Side-chain changes in a minibinder against an H-type lectin domain protein

The target is an H-type lectin domain-containing protein from Verrucomicrobiota.

Target sequence: MLLYESIPMYSSSVPWKVLSSNVSVNVLTEGWNLACPEAGAEEEIRMFSMYVAFDAPFLEVPVVQLGLSGFDIDQRDSARLIVKAESITEYGFQATLTTWAGTRVYAAEFNWIAIGP

Starting binder sequence: SYRFIDKTFEEFIKRLRAVLRANKRGDNFGEILAEWDSVLAEVNEFAVLVGADGEHEVQALYDALDEMRAALFAN

Predicted starting complex, target first:
């Protein structure tokens, strides 16, 4: 006989925590590659990634949401900027900023929030 | 040319990043400020050289210089 039970955890709670911060990045950030398209290349998509470490680890992989709160894009260019959280673990995540089609991004600012036990 | 302006912009940024790294290492602060001053002076010359053709890149460089100065004096 095989017994399979789902644990009724709905009424019990592991203490949840919310961590959040604001991150500002710009041309002075090490590895910033969004300010200039590569010379002689039709740079379609350019990405910059940075690691965001949590001050304290979560017990489980948290939910992470990012919000772009500011940017400085050359006024001659169309506004093309995406920010995403990738590779989320209990310890942190990769924040990836993406632009394309020759857009020059001099600075970006985003908020993030992580929620979990 | 456009390529010259972009390449020169990137070289200035590399020098400013080096100044920030030196400051984080605790290198001699007088030498750090001397390099910052040197970059500012060269950006001023670059601004004259490129005129309107490079005005956006030059403004981005002045903004970076200001940001760096704030970081250097923020204890």
């Amino acid at each position: 006989m095989l017994l399979y039970e789902s644990i009724p955890m709905y009424s019990s709670s592991v203490p949840w925590k919310v961590l959040s911060s604001n991150v500002s990045v710009n041309v002075l950030t090490e590895g910033w590659n969004l300010a200039c398209p590569e010379a002689g290349a039709e740079e379609e998509i350019r990405m910059f990634s940075m690691y965001v470490a949590f001050d304290a680890p979560f017990l489980e992989v948290p939910v992470v949401q990012l919000g772009l709160s500011g940017f400085d894009i050359d006024q001659r260019d169309s506004a093309r900027l995406i920010v995403k959280a990738e590779s989320i673990t209990e310890y942190g995540f990769q924040a990836t900023l993406t632009t394309w089609a020759g857009t020059r991004v001099y600075a970006a600012e985003f908020n993030w929030i992580a929620i979990g036990p | 040319s456009y390529r010259f302006i972009d390449k020169t912009f990137e070289e200035f940024i590399k020098r400013l990043r080096a100044v920030l790294r030196a400051n984080k290492r605790g290198d001699n602060f007088g030498e750090i400020l001397a390099e910052w001053d040197s970059v500012l002076a060269e950006v001023n010359e670059f601004a004259v050289l490129v005129g309107a053709d490079g005005e956006h890149e030059v403004q981005a460089l002045y903004d970076a210089l200001d940001e760096m100065r704030a970081a250097l004096f923020a204890n």

All structures and outcomes here are computed predictions, and none has been checked by measurement.

1. What does Asp53→Glu + Ala60→Val, both in helix 3, do to the starting binder? The pair is predicted to boost binding greatly, and this variant becomes the incumbent, the best design so far and the base for further changes. Ala60 rests against the target's Tyr106, while the larger Val60 also reaches its Val27. Glu53 makes a backbone hydrogen bond with target Arg76, where Asp53 has no steady contact. Elsewhere, binder His56 gains a hydrogen bond to target Asp72, and helix 1 exchanges some contacts. Fuller nonpolar packing and the new bonds may all help, but neither change is tested alone.

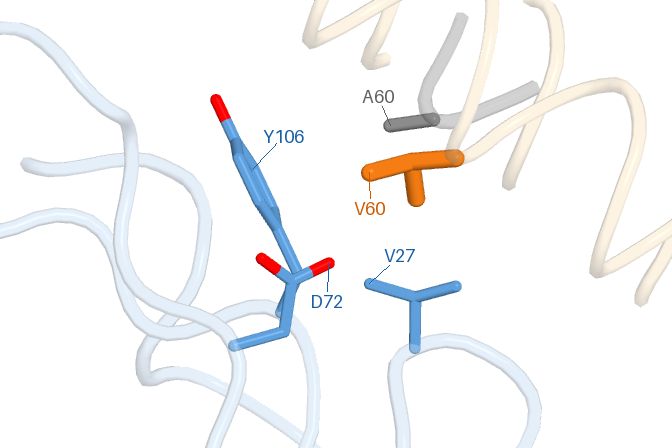
Ala60→Val beside target Val27, Asp72 and Tyr106, with the old side chain gray, the new one orange and target residues blue. These views use one predicted model apiece and draw its polar contacts as dashes; the text follows the consensus of the predictions, so the two can differ.

2. How does Asp6→Glu + His56→Phe compare with the incumbent? It is predicted to diminish binding. His56 hydrogen-bonds to the target's Asp72 and the backbone of its Gln75. Phenylalanine has no ring nitrogens for those bonds and simply lies against target Gln75 and Arg76. In helix 1, position 6 trades a salt bridge with target Arg104 for packing against Cys36. Either polar loss could matter.

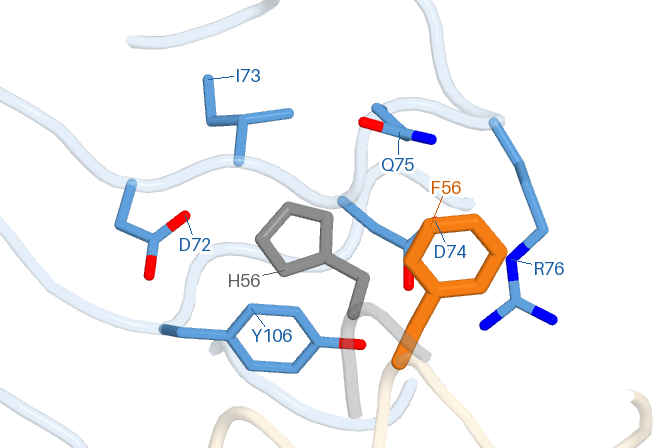
His56→Phe among target Asp72, Asp74, Gln75, Arg76 and Tyr106.

3. What follows from His56→Arg + Ala64→Leu in helix 3? Together they are predicted to diminish binding. Arg56 forms a salt bridge with target Asp72 and a hydrogen bond with Gln75, but lacks histidine's bond to the target backbone. Leu64 keeps alanine's contact with target Leu28 and adds Val27, which binder Val60 stops touching. The bulkier side chains may disturb the fit despite their new contacts.

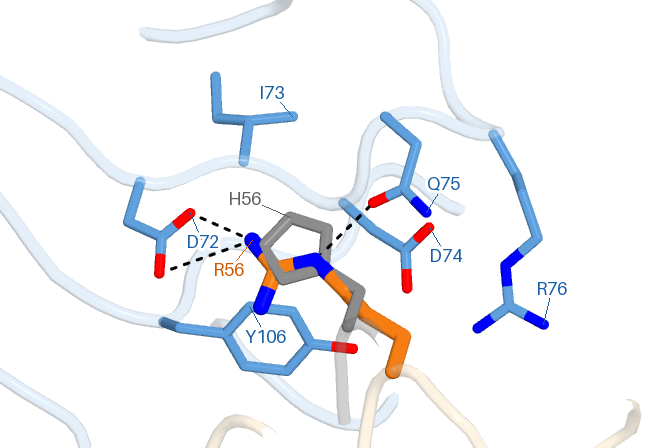
His56→Arg with target Asp72, Asp74, Gln75 and Tyr106.

4. What about Phe9→Ile + Arg17→Met in helix 1? This combination is predicted to diminish binding sharply. In the incumbent, Phe9 sits against target Cys36 and Tyr106, and Arg17 hydrogen-bonds to the backbone of target Val27 and Trp32. The variant cannot be placed reliably on the target, so its contacts are unknown. Methionine cannot donate arginine's hydrogen bonds and isoleucine lacks a broad ring, making both plausible causes.

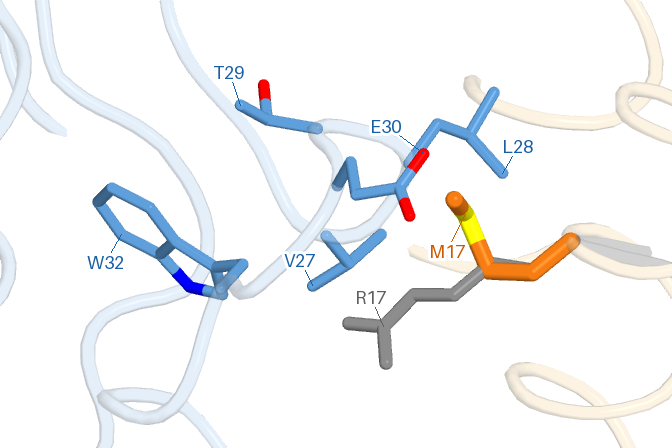
Arg17→Met, laid onto the incumbent's pose, near target Val27, Leu28 and Trp32.

5. How does the binder respond to Glu53→Gln + Glu57→Asn? Predicted binding stays about the same, and the incumbent is kept. Position 53 loses its backbone hydrogen bond with target Arg76. Position 57 gives up salt bridges to target Arg76 and Arg104, but escapes the like charge of Asp74 and hydrogen-bonds to Tyr106. Binder Asp6 also gains a salt bridge to Arg76. These gains and losses may cancel, and neither glutamate appears essential.

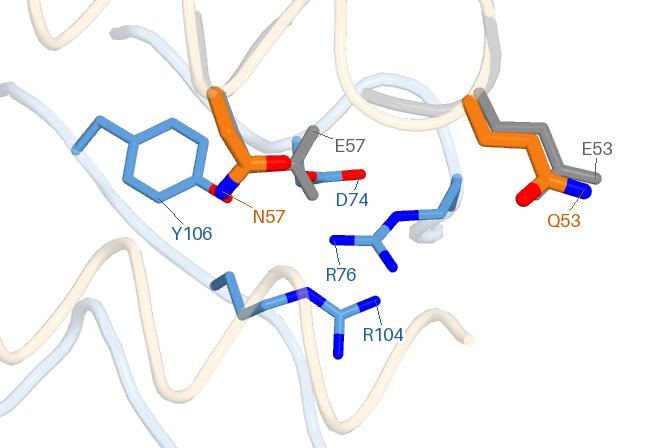
Glu53→Gln + Glu57→Asn with target Asp74, Arg76, Arg104 and Tyr106.

6. Where does Ala52→Glu + Glu67→Gln, toward opposite ends of helix 3, leave the design? It is predicted to leave binding essentially unchanged and is not carried forward. Neither residue at position 52 touches the target steadily. Gln67, like Glu67, hydrogen-bonds to target Asn26 and lies against Leu28, which suggests that these contacts need no negative charge.

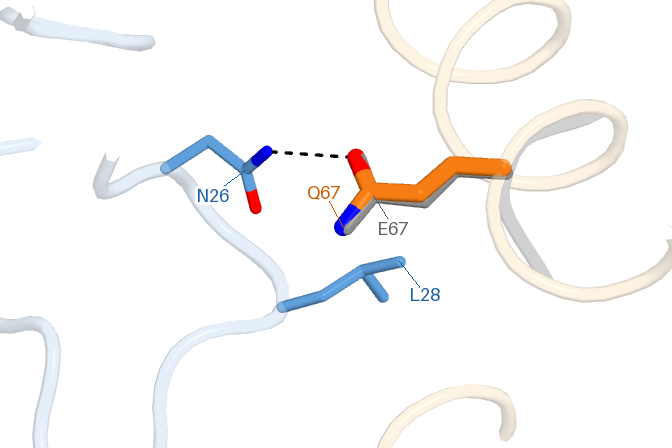
Glu67→Gln next to target Asn26 and Leu28.

7. What is the effect of Ile13→Tyr + Glu57→His? The changes are predicted to diminish binding greatly. In helix 1, Tyr13 keeps isoleucine's contact with target Val27 and adds hydrogen bonds to the backbone of Val27 and Trp32. His57 loses glutamate's salt bridges and only grazes target Asp74, Arg76 and Tyr106. Since trial 5 tolerates losing those bridges, the contacts do not readily explain the drop. Tyrosine may crowd the site that binder Arg17 uses, or histidine may fit poorly.

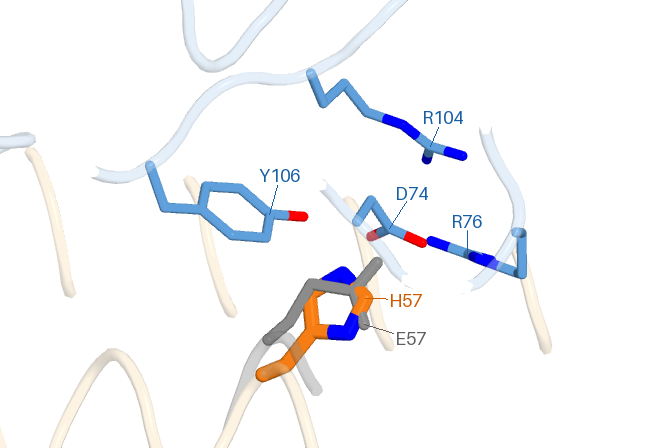
Glu57→His near target Asp74, Arg76, Arg104 and Tyr106.

8. How does Phe9→Ala + Glu67→Arg fare? It is predicted to diminish binding by a wide margin. Ala9 has no steady contact, leaving behind the ring's packing against target Cys36 and Tyr106. Arg67 touches target Asn26 but loses the hydrogen bond to it and the contact with Leu28. Binder His56 also loses its bond to target Asp72. Removing a large nonpolar surface is a likely cost, though Arg67 may share the responsibility.

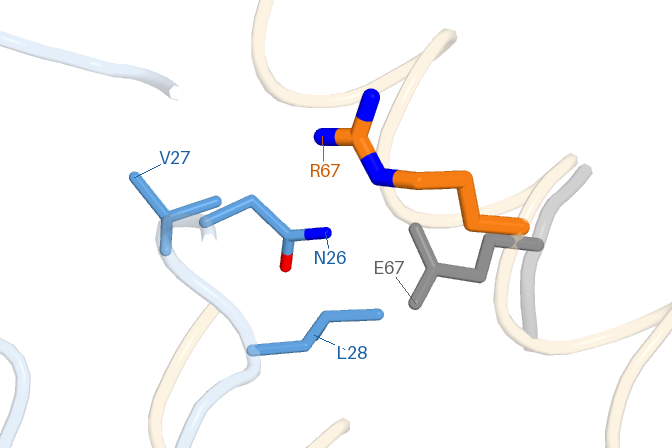
Glu67→Arg beside target Asn26, Val27 and Leu28.

9. What happens with Arg17→Ile + His56→Tyr? This pair is predicted to diminish binding severely, and no dependable bound arrangement emerges. Isoleucine cannot reproduce Arg17's hydrogen bonds to the target backbone at Val27 and Trp32, and tyrosine may be too long for His56's place by target Asp72 and Gln75. Polar anchors on helices 1 and 3 are probably disrupted together.

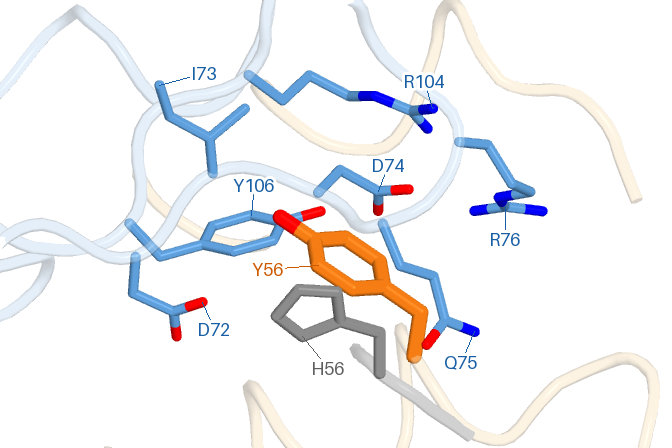
His56→Tyr, laid onto the incumbent's pose, among target Asp72, Gln75, Arg76 and Tyr106.

10. What comes of Tyr2→Trp + Arg17→Leu, both in helix 1? They are predicted to diminish binding steeply. Trp2 lies against target Arg76 just as Tyr2 does. Leu17 touches target Leu28 but makes none of arginine's bonds to the backbone of Val27 and Trp32. Position 17 is therefore the likelier cause: nonpolar packing seems a poor substitute where backbone carbonyls can accept hydrogen bonds.

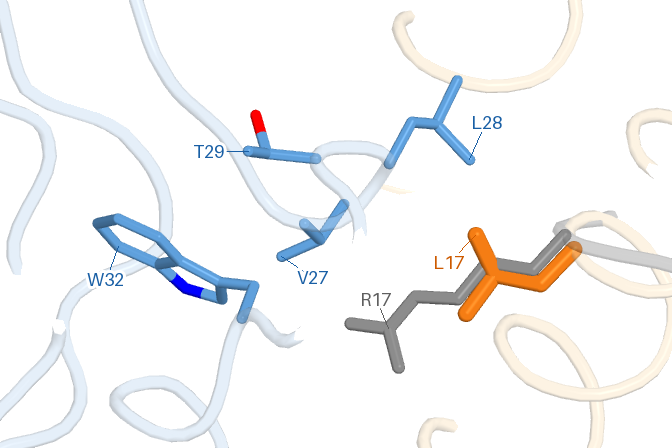
Arg17→Leu with target Val27, Leu28, Thr29 and Trp32.

11. How do the neighboring changes Glu55→Phe + His56→Tyr perform? They are predicted to diminish binding. Glu55 hydrogen-bonds to target Gln75, whereas Phe55 finds no lasting partner. Tyr56 bonds to Gln75 and touches target Arg76, but lacks histidine's bonds to Asp72 and the Gln75 backbone. Binder positions 2, 6 and 53 lose contacts too. The drop is smaller than in trial 9, which shares Tyr56, hinting that replacing Arg17 adds to the cost there.

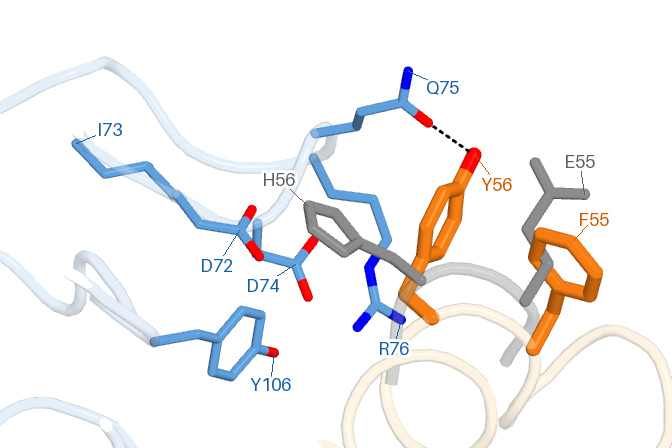
Glu55→Phe + His56→Tyr beside target Asp72, Asp74, Gln75 and Arg76.

12. What does Asn28→Asp + His56→Asp do? The combination is predicted to diminish binding. The binder's position 28 lies in a loop and has no steady target contact before or after. Asp56 retains the bond to the backbone of target Gln75, but loses the one to Asp72 and brings a negative charge close to Asp74. Repulsion from this acidic patch is a reasonable explanation.

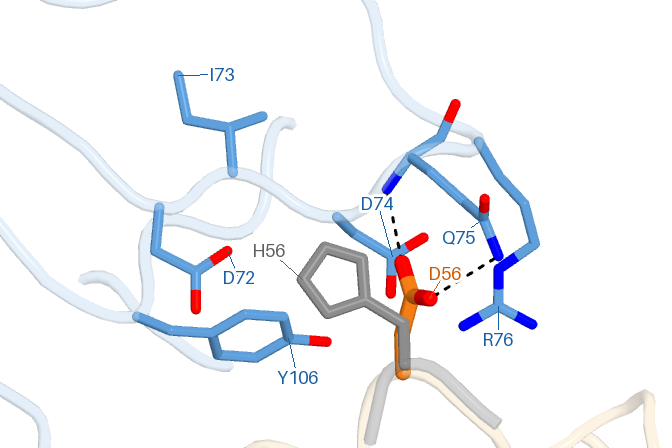
His56→Asp among target Asp72, Asp74 and Gln75.

13. How does Tyr2→Gln + Met68→Val measure up? It is predicted to boost binding and becomes the incumbent, retaining Glu53 and Val60. Gln2 hydrogen-bonds to target Arg76, where tyrosine only rests against it, and an amide oxygen is a natural partner for arginine. In helix 3, Val68 keeps methionine's contact with target Leu28 using a shorter, less flexible side chain. Either change, or both, could supply the gain.

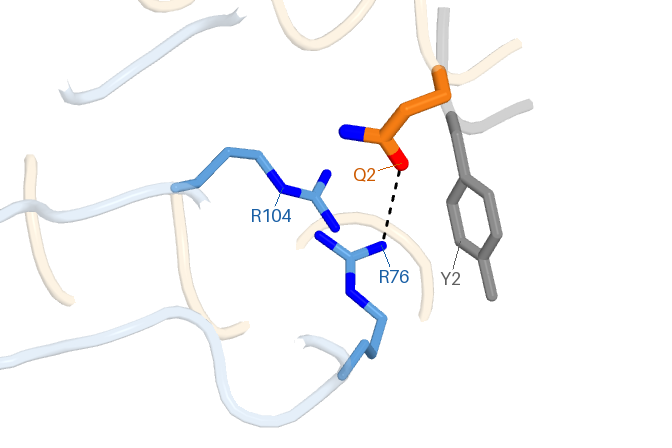
Tyr2→Gln near target Arg76 and Arg104.

14. What results from Arg21→Tyr + Ala64→Asp in this incumbent? The pair is predicted to diminish binding heavily. The variant has no trustworthy placement, so only the old contacts offer clues. Arg21 in helix 1 forms a salt bridge with target Glu30, which neutral tyrosine cannot match. Ala64 meets target Leu28, where aspartate would press a charge against a nonpolar side chain.

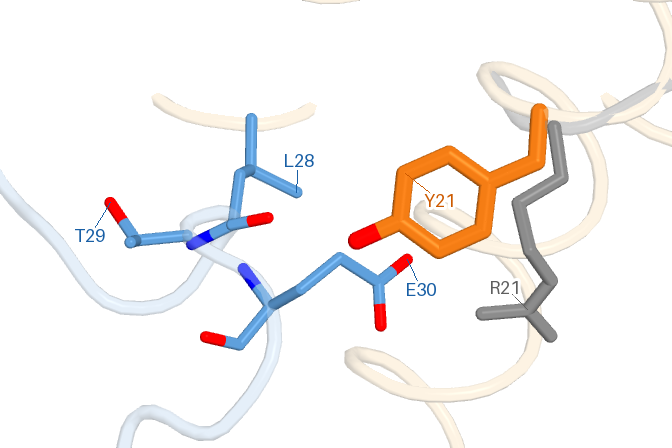
Arg21→Tyr, laid onto the incumbent's pose, by target Leu28, Thr29 and Glu30.

15. And Arg21→Glu + Val60→Tyr? These changes are predicted to diminish binding greatly, leaving the bound geometry uncertain. Glu21 would face target Glu30 with a like charge in place of a salt bridge. Tyr60 would need room for a large ring where valine fits against target Val27 and Tyr106. Repulsion, crowding or both may be responsible.

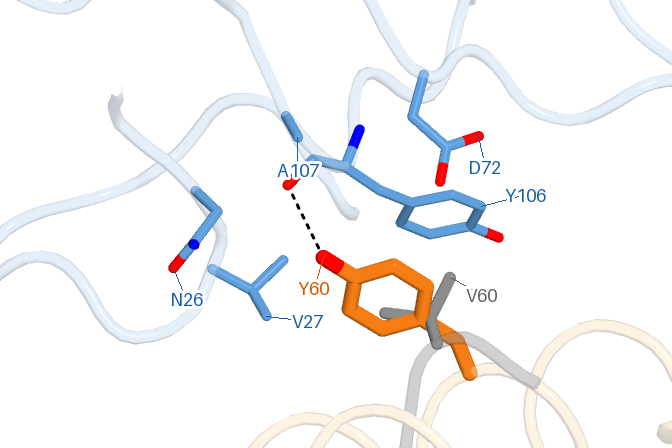
Val60→Tyr with target Asn26, Val27, Asp72 and Tyr106.

16. What does Glu57→Asp + Val60→Asp bring? It is predicted to diminish binding sharply, with no reliable structure for the complex. Asp57 keeps the charge that pairs with target Arg76 and Arg104, though with less reach. Asp60 would put a charge against target Val27 and Tyr106, near acidic Asp72. Because trial 5 tolerates the similarly sized asparagine at position 57, Asp60 is the stronger suspect.

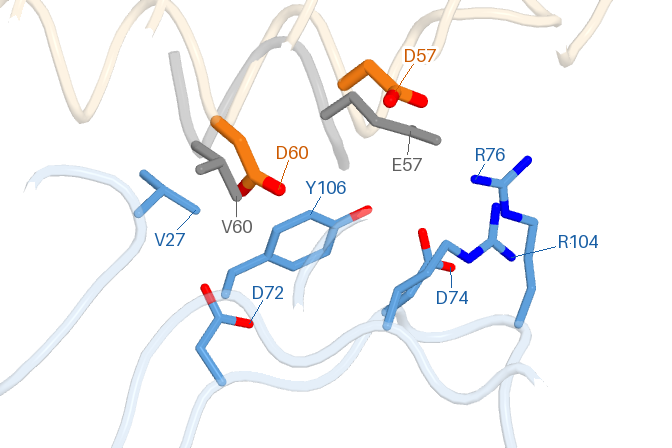
Glu57→Asp + Val60→Asp among target Val27, Asp72, Asp74, Arg76, Arg104 and Tyr106.

The best design overall is the incumbent from trial 13. It carries Tyr2→Gln + Asp53→Glu + Ala60→Val + Met68→Val, a set predicted to boost binding greatly over the start.

Final binder sequence: SQRFIDKTFEEFIKRLRAVLRANKRGDNFGEILAEWDSVLAEVNEFAVLVGAEGEHEVQVLYDALDEVRAALFAN

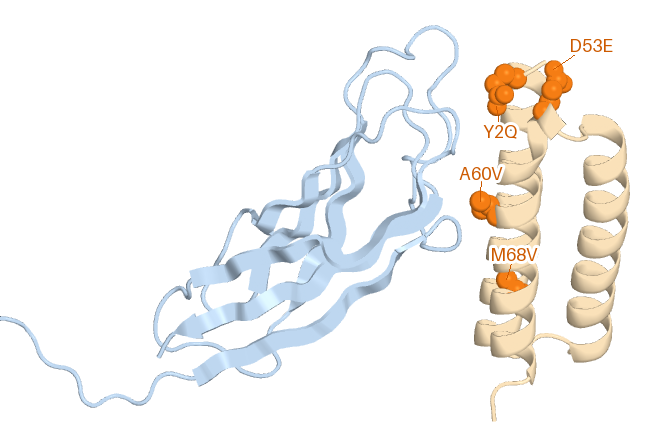
The whole final complex, with the target pale blue, the binder pale orange and side chains that differ from the start as orange spheres.

The predictions favor a binder that covers the target's Val27, Leu28, Cys36 and Tyr106 with nonpolar side chains of the right size: aromatic Phe9 and aliphatic Ile13 on helix 1, and compact Val60, Ala64 and Val68 on helix 3. Around these they favor specific polar partners. Binder Arg17 bonds to the target backbone at Val27 and Trp32, Arg21 pairs with target Glu30, His56 links target Asp72 and the Gln75 backbone, and Gln2 meets target Arg76. Neutral amides appear acceptable at binder positions 53, 57 and 67, as does glutamate at 52.

Predicted binding is weaker in variants that replace the binder's Phe9, Arg17, Arg21 or His56, put aspartate at 60 or 64, or bring bulky side chains to 13, 60 or 64, so these are the changes to avoid. Since every trial pairs two changes, each preference for a single position remains an inference.